The starting design is a 64-residue minibinder that lays two helices and their connecting loop against a surface made mostly of loops. That surface belongs to the target, a discoidin domain-containing protein from Actinomycetes, of which the sequence here may be a single domain.

Target: MLSRGRPATASSVENGGTPASAAFDGDGGTRWSSAFADPQWLQVDLGSTHSVSRARLVWETAYAAAYQLRASTDGSTWTTVYATTAGRGGTEEIGFAATPARYLRFYGTGRATVWGYSLWEMEVYGV

Starting design: MSEREIERFLAEARAQARILEEFREGRRSRGRRSRYTSREVAERAAAFLEFLEEFLRKLREDAQ

Structure prediction before any mutation:
């Protein structure tokens, strides 16, 4: 796991108790939760460039129906490594082609609920 | 009103019910806090009620 305890940022937070860092702290009782709008994003800084190939998303009730995972080495230029319009919530295991990344971003484009996007955990794997 | 719209409404209602149950379970477990604050529960419920009002408005229009 490349992401635990790493710095995180987000487009928004629902409130001060649901910060971006809560998706990367390994505590299934804390979550990131966004404003109730589209689009929204959450990203992690892995500290250096890694070969990223898998993510595990543990969704709260406010999950994404449509979203992308995007990778970047510089935080400015992004490559989409995964996209779906059929997100199901719960725990999603996502494999993709190994891609150089210092940053991995969840990019939500379609909420499944009237609420925002909310993740108990976003775990990033690679070498 | 389409089947897809009805199904989405029911899914949202079930999601709201799950949050309320989680909150209630947290309060029953002495010394353990719910993963939701009471403010969060209220804000989520308010958004759901707005959605419910719009759903009912569409049902009424479809019945005319």
């Amino acid at each position: 796991m490349l992401s635990r305890g790493r710095p995180a940022t987000a487009s928004s937070v629902e409130n001060g108790g649901t910060p971006a860092s809560a998706a990367f702290d390994g505590d299934g009782g804390t979550r990131w939760s966004s404003a109730f709008a589209d689009p929204q994003w959450l990203q992690v800084d892995l500290g250096s460039t890694h070969s990223v190939s898998r993510a595990r998303l543990v969704w709260e009730t406010a999950y994404a129906a449509a979203y992308q995972l995007r990778a970047s080495t510089d935080g400015s230029t992004w490559t989409t490594v995964y996209a779906t319009t059929a997100g199901r919530g719960g725990t999603e295991e996502i494999g993709f082609a190994a891609t150089p990344a210092r940053y991995l971003r969840f990019y939500g484009t379609g909420r499944a609920t009237v609420w925002g996007y909310s993740l108990w955990e976003m775990e990033v794997y690679g070498v | 009103m389409s089947e897809r719209e009805i199904e989405r409404f029911l899914a949202e209602a079930r999601a709201q019910a799950r949050i309320l149950e989680e909150f209630r379970e947290g309060r029953r477990s002495r010394g353990r806090r719910s993963r939701y604050t009471s403010r969060e529960v209220a804000e989520r419920a308010a958004a759901f009620l707005e959605f419910l009002e719009e759903f009912l408005r569409k049902l009424r229009e479809d019945a005319q």

The complexes described are models, and every binding outcome is predicted from them rather than measured.

On the binder's first helix, E12 rests on target T113 and V114, while A15, Q16 and I19 gather around target W115. In the loop, R35 lies against target G29 and W120, and Y36 hydrogen-bonds to target E60. On the second helix, E40 forms a salt bridge with target R31, R44 pairs with target E14 and E60, and A47 and F51 touch target F36 and V114, respectively. Each variant is made from the working design, the best binder so far, and compared with it.

The mutation E12W lowers predicted affinity. The glutamate hydrogen-bonds to the backbone of target V114. Tryptophan still touches target T113 and V114 and reaches A112, but its hydrogen bond goes to the A112 backbone instead. The wider contact apparently does not make up for the original bond.

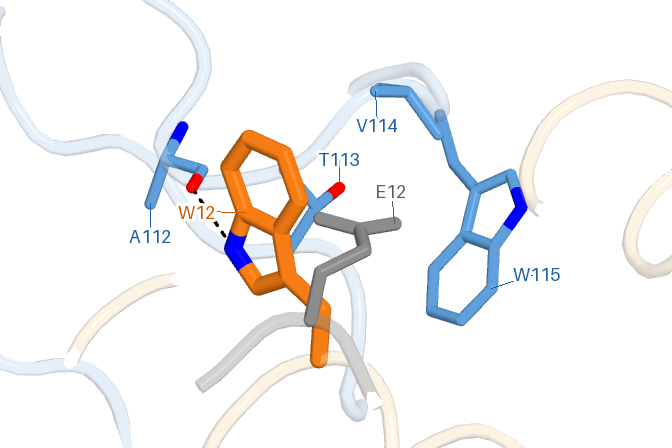
E12W, with the old side chain in gray, the new one in orange, and target A112, T113, V114 and W115 in blue. Throughout, dashed lines are the polar contacts of just the one model drawn; the text follows the consensus of the predictions, so the two can differ.

A variant combining R35Y and R44L is predicted to bind far more weakly. It has no reliable modeled placement, so its contacts are unknown. The mutations remove one arginine that bonds to the backbone of target G28 and another that pairs with target E14 and E60. Either loss could be responsible.

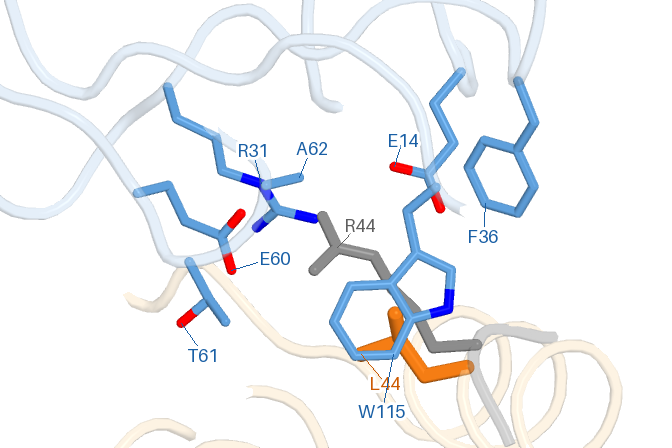
R44L, laid onto the earlier design's pose, among target E14, R31, F36, E60, T61, A62 and W115.

E40M is predicted to be severely damaging, and again the binder's position is uncertain. Methionine cannot reproduce the glutamate's salt bridge to target R31 and is a poor hydrogen-bond partner for target N15, which suggests that this site needs a carboxylate.

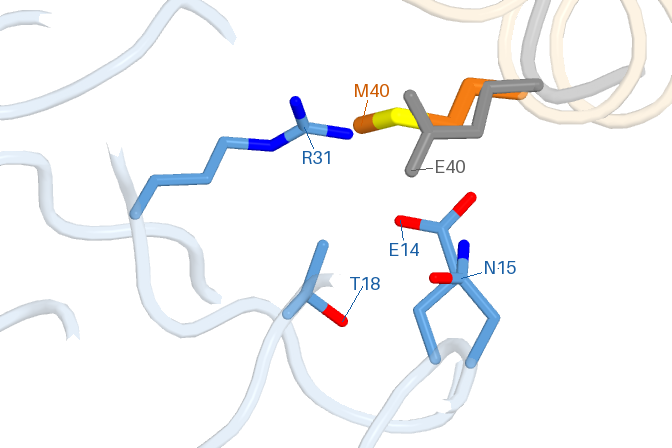
E40M, laid onto the earlier design's pose, near target E14, N15, T18 and R31.

With Q16F, predicted affinity is higher. Both side chains lie against target W115, but a nonpolar ring probably suits the indole surface better than a polar amide does. F16 enters the working design.

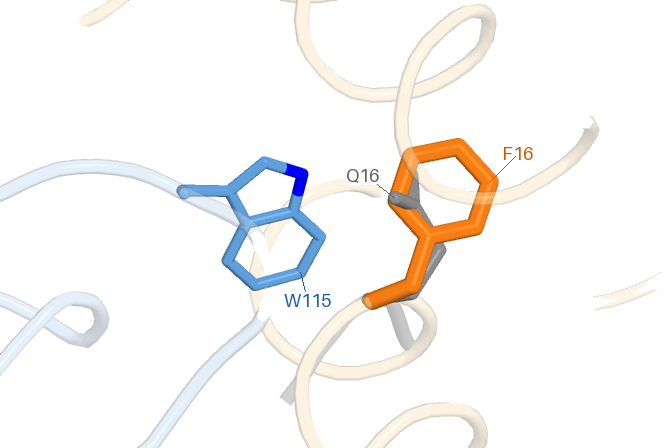
Q16F beside target W115.

The variant carrying F16M and E43Q is predicted to bind more tightly. Methionine keeps a nonpolar contact with target W115. On the second helix, glutamine removes a negative charge that sat close to target E14, and it touches target F36. Relief of repulsion is a plausible cause, though the two effects cannot be separated. Both mutations are kept.

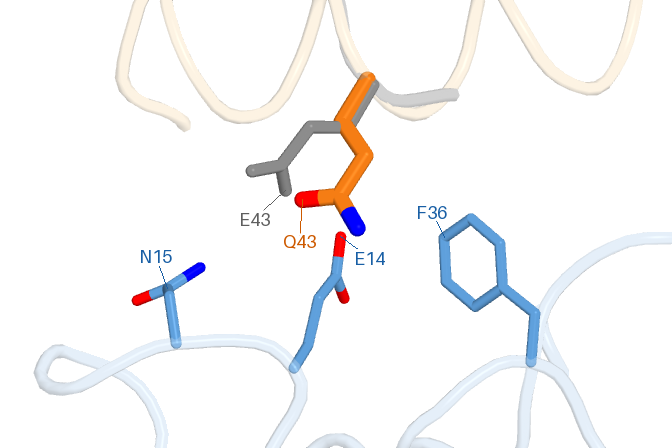
E43Q with target E14, N15 and F36.

In this new background, E12W gives much lower predicted affinity. As before, tryptophan trades the hydrogen bond to the target's V114 backbone for one to A112, strengthening the inference that the original bond is worth more than added bulk.

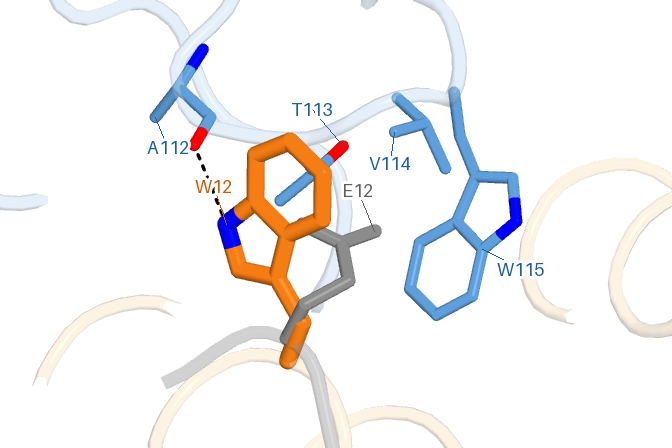
E12W against target A112, T113, V114 and W115.

Together, E12N and E40D are predicted to be advantageous. Both shorten a side chain while preserving its polar contacts: N12 bonds to the backbone of target V114, and D40 engages target N15 and R31. Nearby, binder R39 now rests on target N15, and binder Q43 leaves target F36 to hydrogen-bond with N15 and the E14 backbone. This richer network may explain the gain. The pair joins the working design.

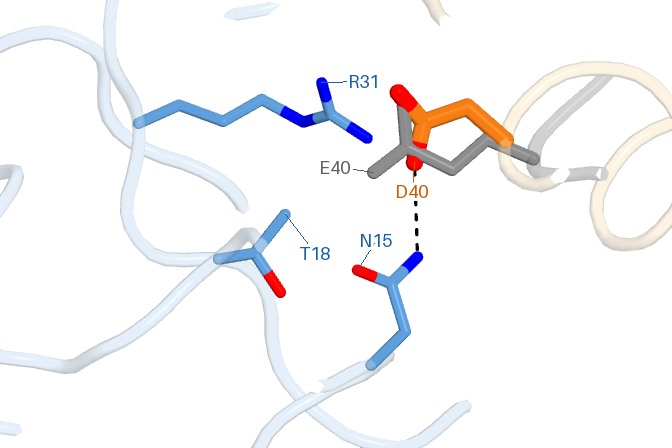
E40D with target N15, T18 and R31.

Predicted affinity falls with A15G and E21R. Binder position 21 makes no lasting target contact with either side chain, so suspicion rests on glycine. Without the alanine methyl group, position 15 only grazes target W115 and T61, and binder I19 loses contact with T61. Glycine may also loosen the helix.

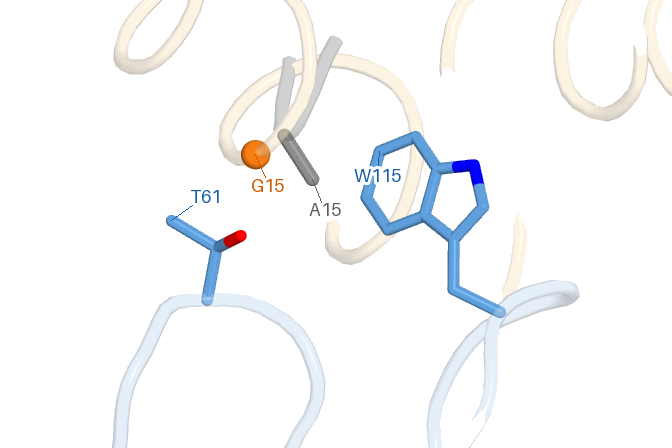
A15G near target T61 and W115.

R8F with F51Y leaves predicted affinity about the same. On the first helix, phenylalanine settles against target T113 and V114, where arginine only brushed V114. Tyrosine preserves position 51's contact with that valine. The added packing brings no evident benefit, and neither mutation is kept.

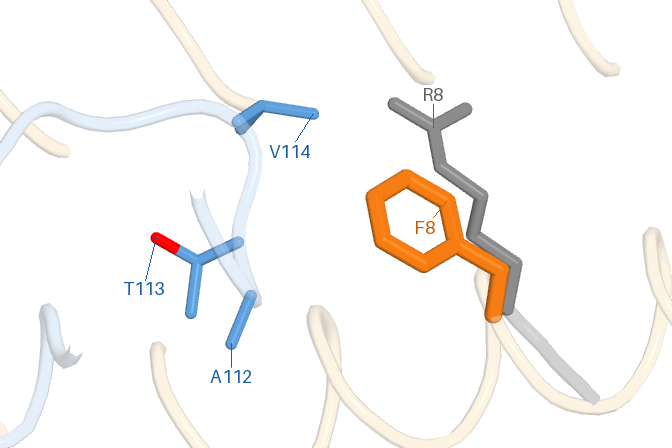
R8F beside target A112, T113 and V114.

The pair A15D and M16N is predicted to be damaging. Both new residues still touch target W115, and the aspartate also reaches target T61, but polar groups here probably shed water without adequate compensation. Binder D40 also comes close to the like charge of target E14.

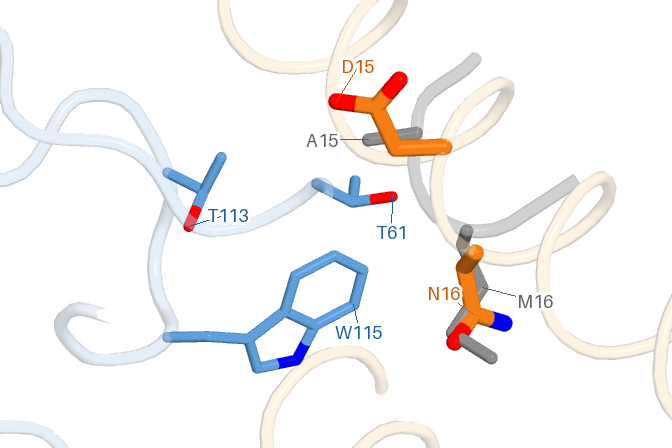
A15D and M16N with target T61, T113 and W115.

On its own, R8F is predicted to be tolerated, with no real gain. The ring again meets target T113 and V114, so covering more of this patch seems to add little. The working design retains R8.

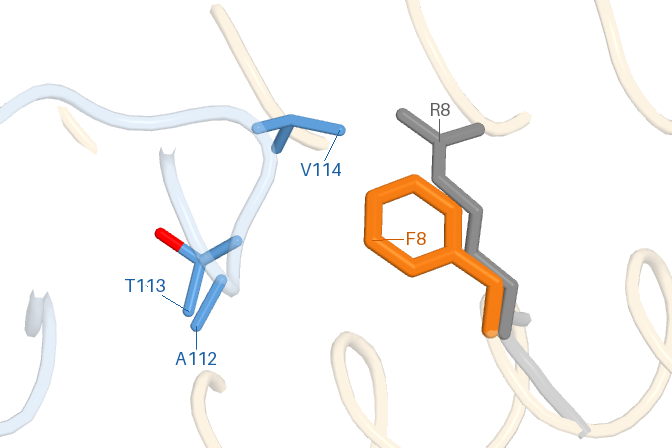
R8F and target residues A112, T113 and V114.

Combining E21R and R39E makes little difference to predicted affinity. Position 21 remains without a steady partner. E39 stays against target N15 but lacks the arginine's hydrogen bond to it, and binder D40 approaches target E14. The lost bond appears dispensable, and the variant is set aside.

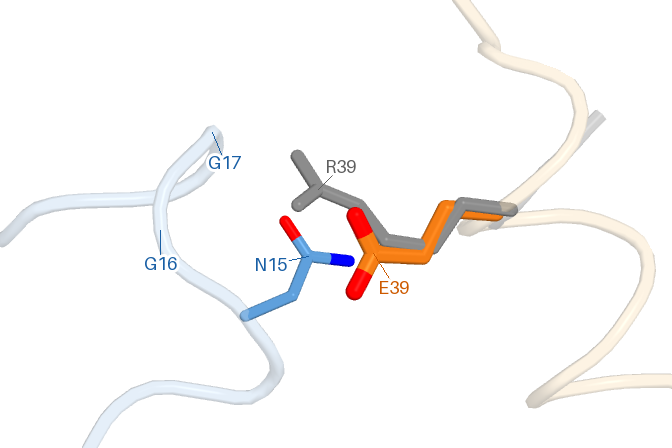
R39E near target N15, G16 and G17.

A variant with Q43R and F51Y is predicted to bind more weakly. Arginine gains a salt bridge to target E14 but gives up glutamine's hydrogen bonds to target N15 and the E14 backbone. Binder D40 also loses its bond to N15, while binder R39 and R44 lose packing on N15 and E14, respectively. Since Y51 still touches target V114 and was tolerated alongside R8F, the disturbed network is the likelier cause. A new salt bridge may cost more than it brings.

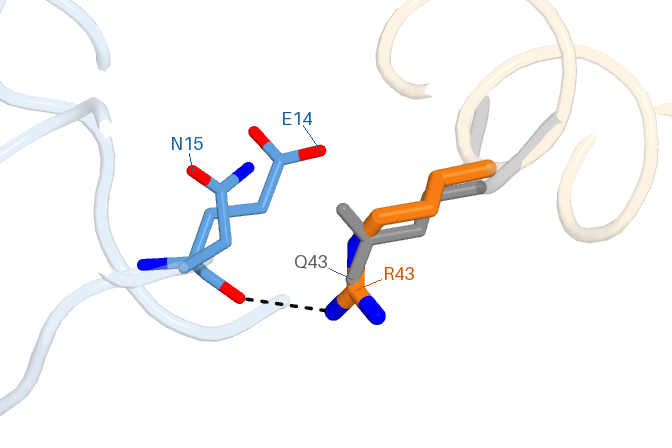
Q43R with target E14 and N15.

Y36N and R44L together lower predicted affinity sharply, and the model finds no dependable binding position. In the working design, Y36 lies against target R31, E60 and W120. R44 bridges target E14 and E60, bonds to S33, and rests on F36 and W115. Both variants containing R44L fare very poorly, which implicates the arginine, although neither isolates it.

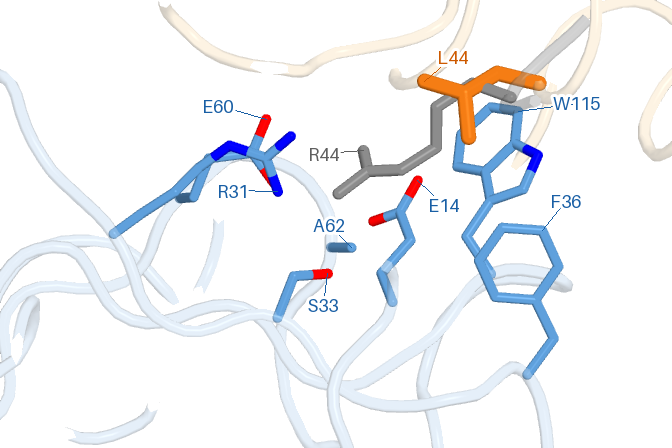
R44L among target E14, R31, S33, F36, E60, A62 and W115.

With I19V and R35V, predicted binding is essentially unchanged. V19 still reaches target T61 and W115. V35 gives up target G28 and G29 but keeps its contact with W120 and its main-chain bond to R31. The arginine at 35 thus seems replaceable, pointing further toward R44L in the earlier pairing with R35Y. Neither valine is carried forward.

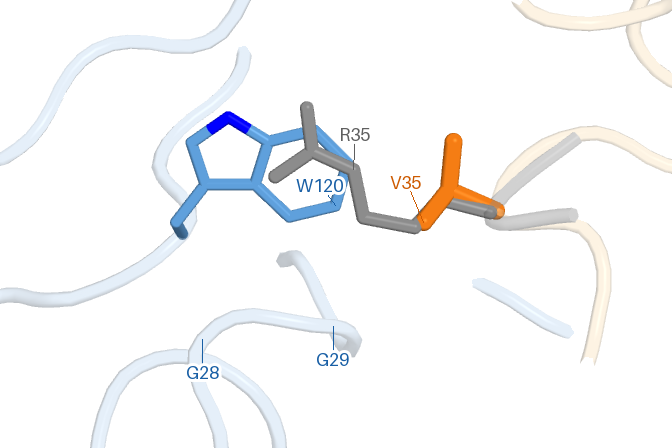
R35V beside target G28, G29 and W120.

The combination of A15T and F48I is predicted to be highly damaging. Threonine touches target T61 as well as W115, while binder I19 loses T61. On the second helix, isoleucine meets target W115, which phenylalanine scarcely reached. These contacts hardly explain so large a drop. The β-branched side chains may strain the helices, or F48 may support the binder's own fold.

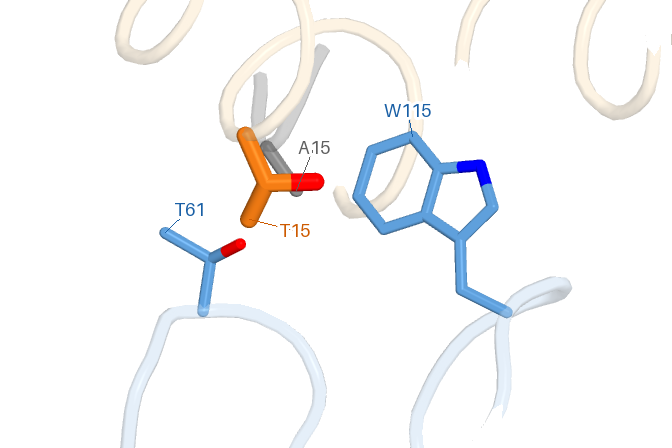
A15T with target T61 and W115.

Predicted affinity is lower for R39K with D40N. Lysine makes no steady target contact. Asparagine hydrogen-bonds to target E14 and R31 but loses both the salt bridge to R31 and the bond to target N15. Because position 39 accepted even glutamate, the missing charge at 40 is the more probable cause.

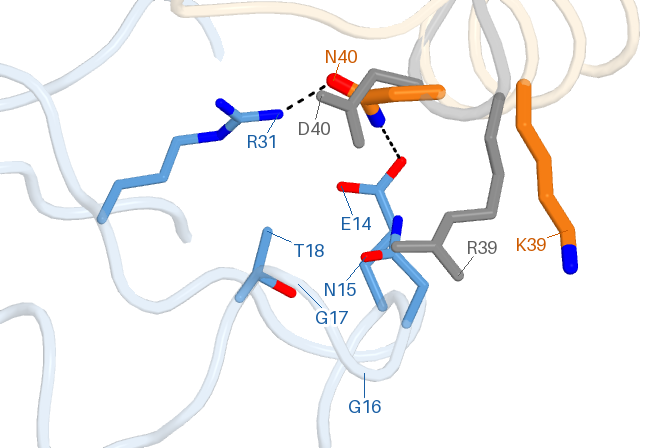
D40N and R39K with target E14, N15, G16, G17, T18 and R31.

The variant bearing A47I and F48V is predicted to bind much more weakly. Isoleucine extends beyond target F36 to V114 and W115, and valine also touches W115, but binder R44 loses its contact with target F36. Crowding at position 47 could be responsible, as could the removal of F48, which is now common to two large declines.

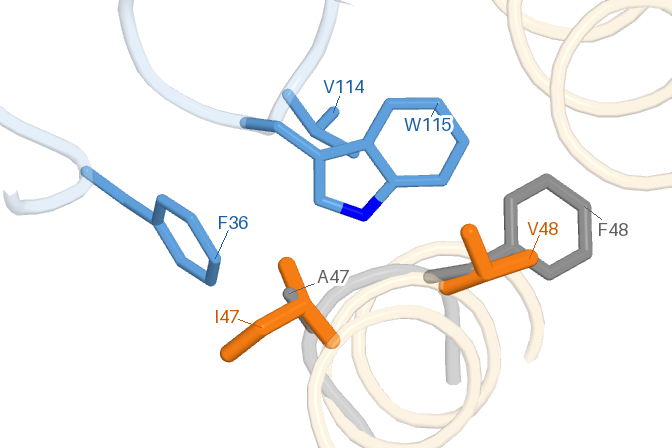
A47I and F48V against target F36, V114 and W115.

R39L with Q43M is predicted to be roughly neutral. Leucine rests on target N15 and methionine on target E14 and N15, without the former hydrogen bonds, and binder R35 loses its main-chain bond to target R31. Packing may compensate for these losses. Glutamine's own bonds therefore seem optional, and the trouble with Q43R may lie in its effect on its neighbors. The working design stands.

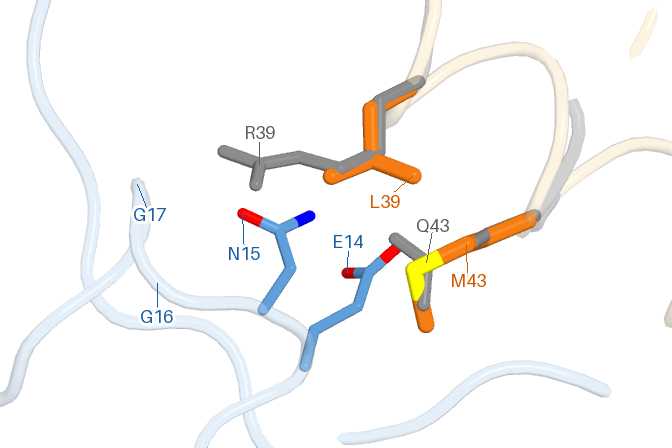
Q43M and R39L near target E14, N15, G16 and G17.

The best design overall carries E12N, Q16M, E40D and E43Q. Its predicted affinity is far higher than that of the starting design, and its interface is modeled with confidence.

Final design: MSEREIERFLANARAMARILEEFREGRRSRGRRSRYTSRDVAQRAAAFLEFLEEFLRKLREDAQ

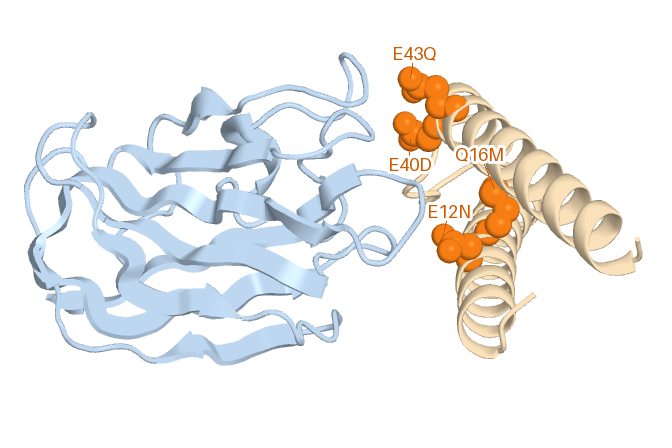
The final complex, with the target in pale blue, the binder in pale orange, and side chains that differ from the start as orange spheres.

The predictions favor a binder that serves two neighboring regions of this target. Around target V114 and W115, they favor close, mostly nonpolar packing: alanine at binder position 15, methionine or phenylalanine at 16, and an aliphatic residue at 19. Position 12 does best with a side chain, such as asparagine, that bonds to the target's V114 backbone. A small residue at 47 and phenylalanine at 48 are the safer choices, although the evidence for them comes from paired mutations.

Around target E14, N15, R31 and E60, the predictions favor matched charges: a carboxylate at binder position 40, arginine at 44 and an uncharged residue at 43, with Y36 retained in the loop. Binder positions 8, 21, 35, 39 and 51 allow some variation. The changes to avoid are tryptophan at 12, glycine or polar residues at 15 and 16, β-branched replacements at 15, 47 and 48, and loss of the charge at 40 or 44.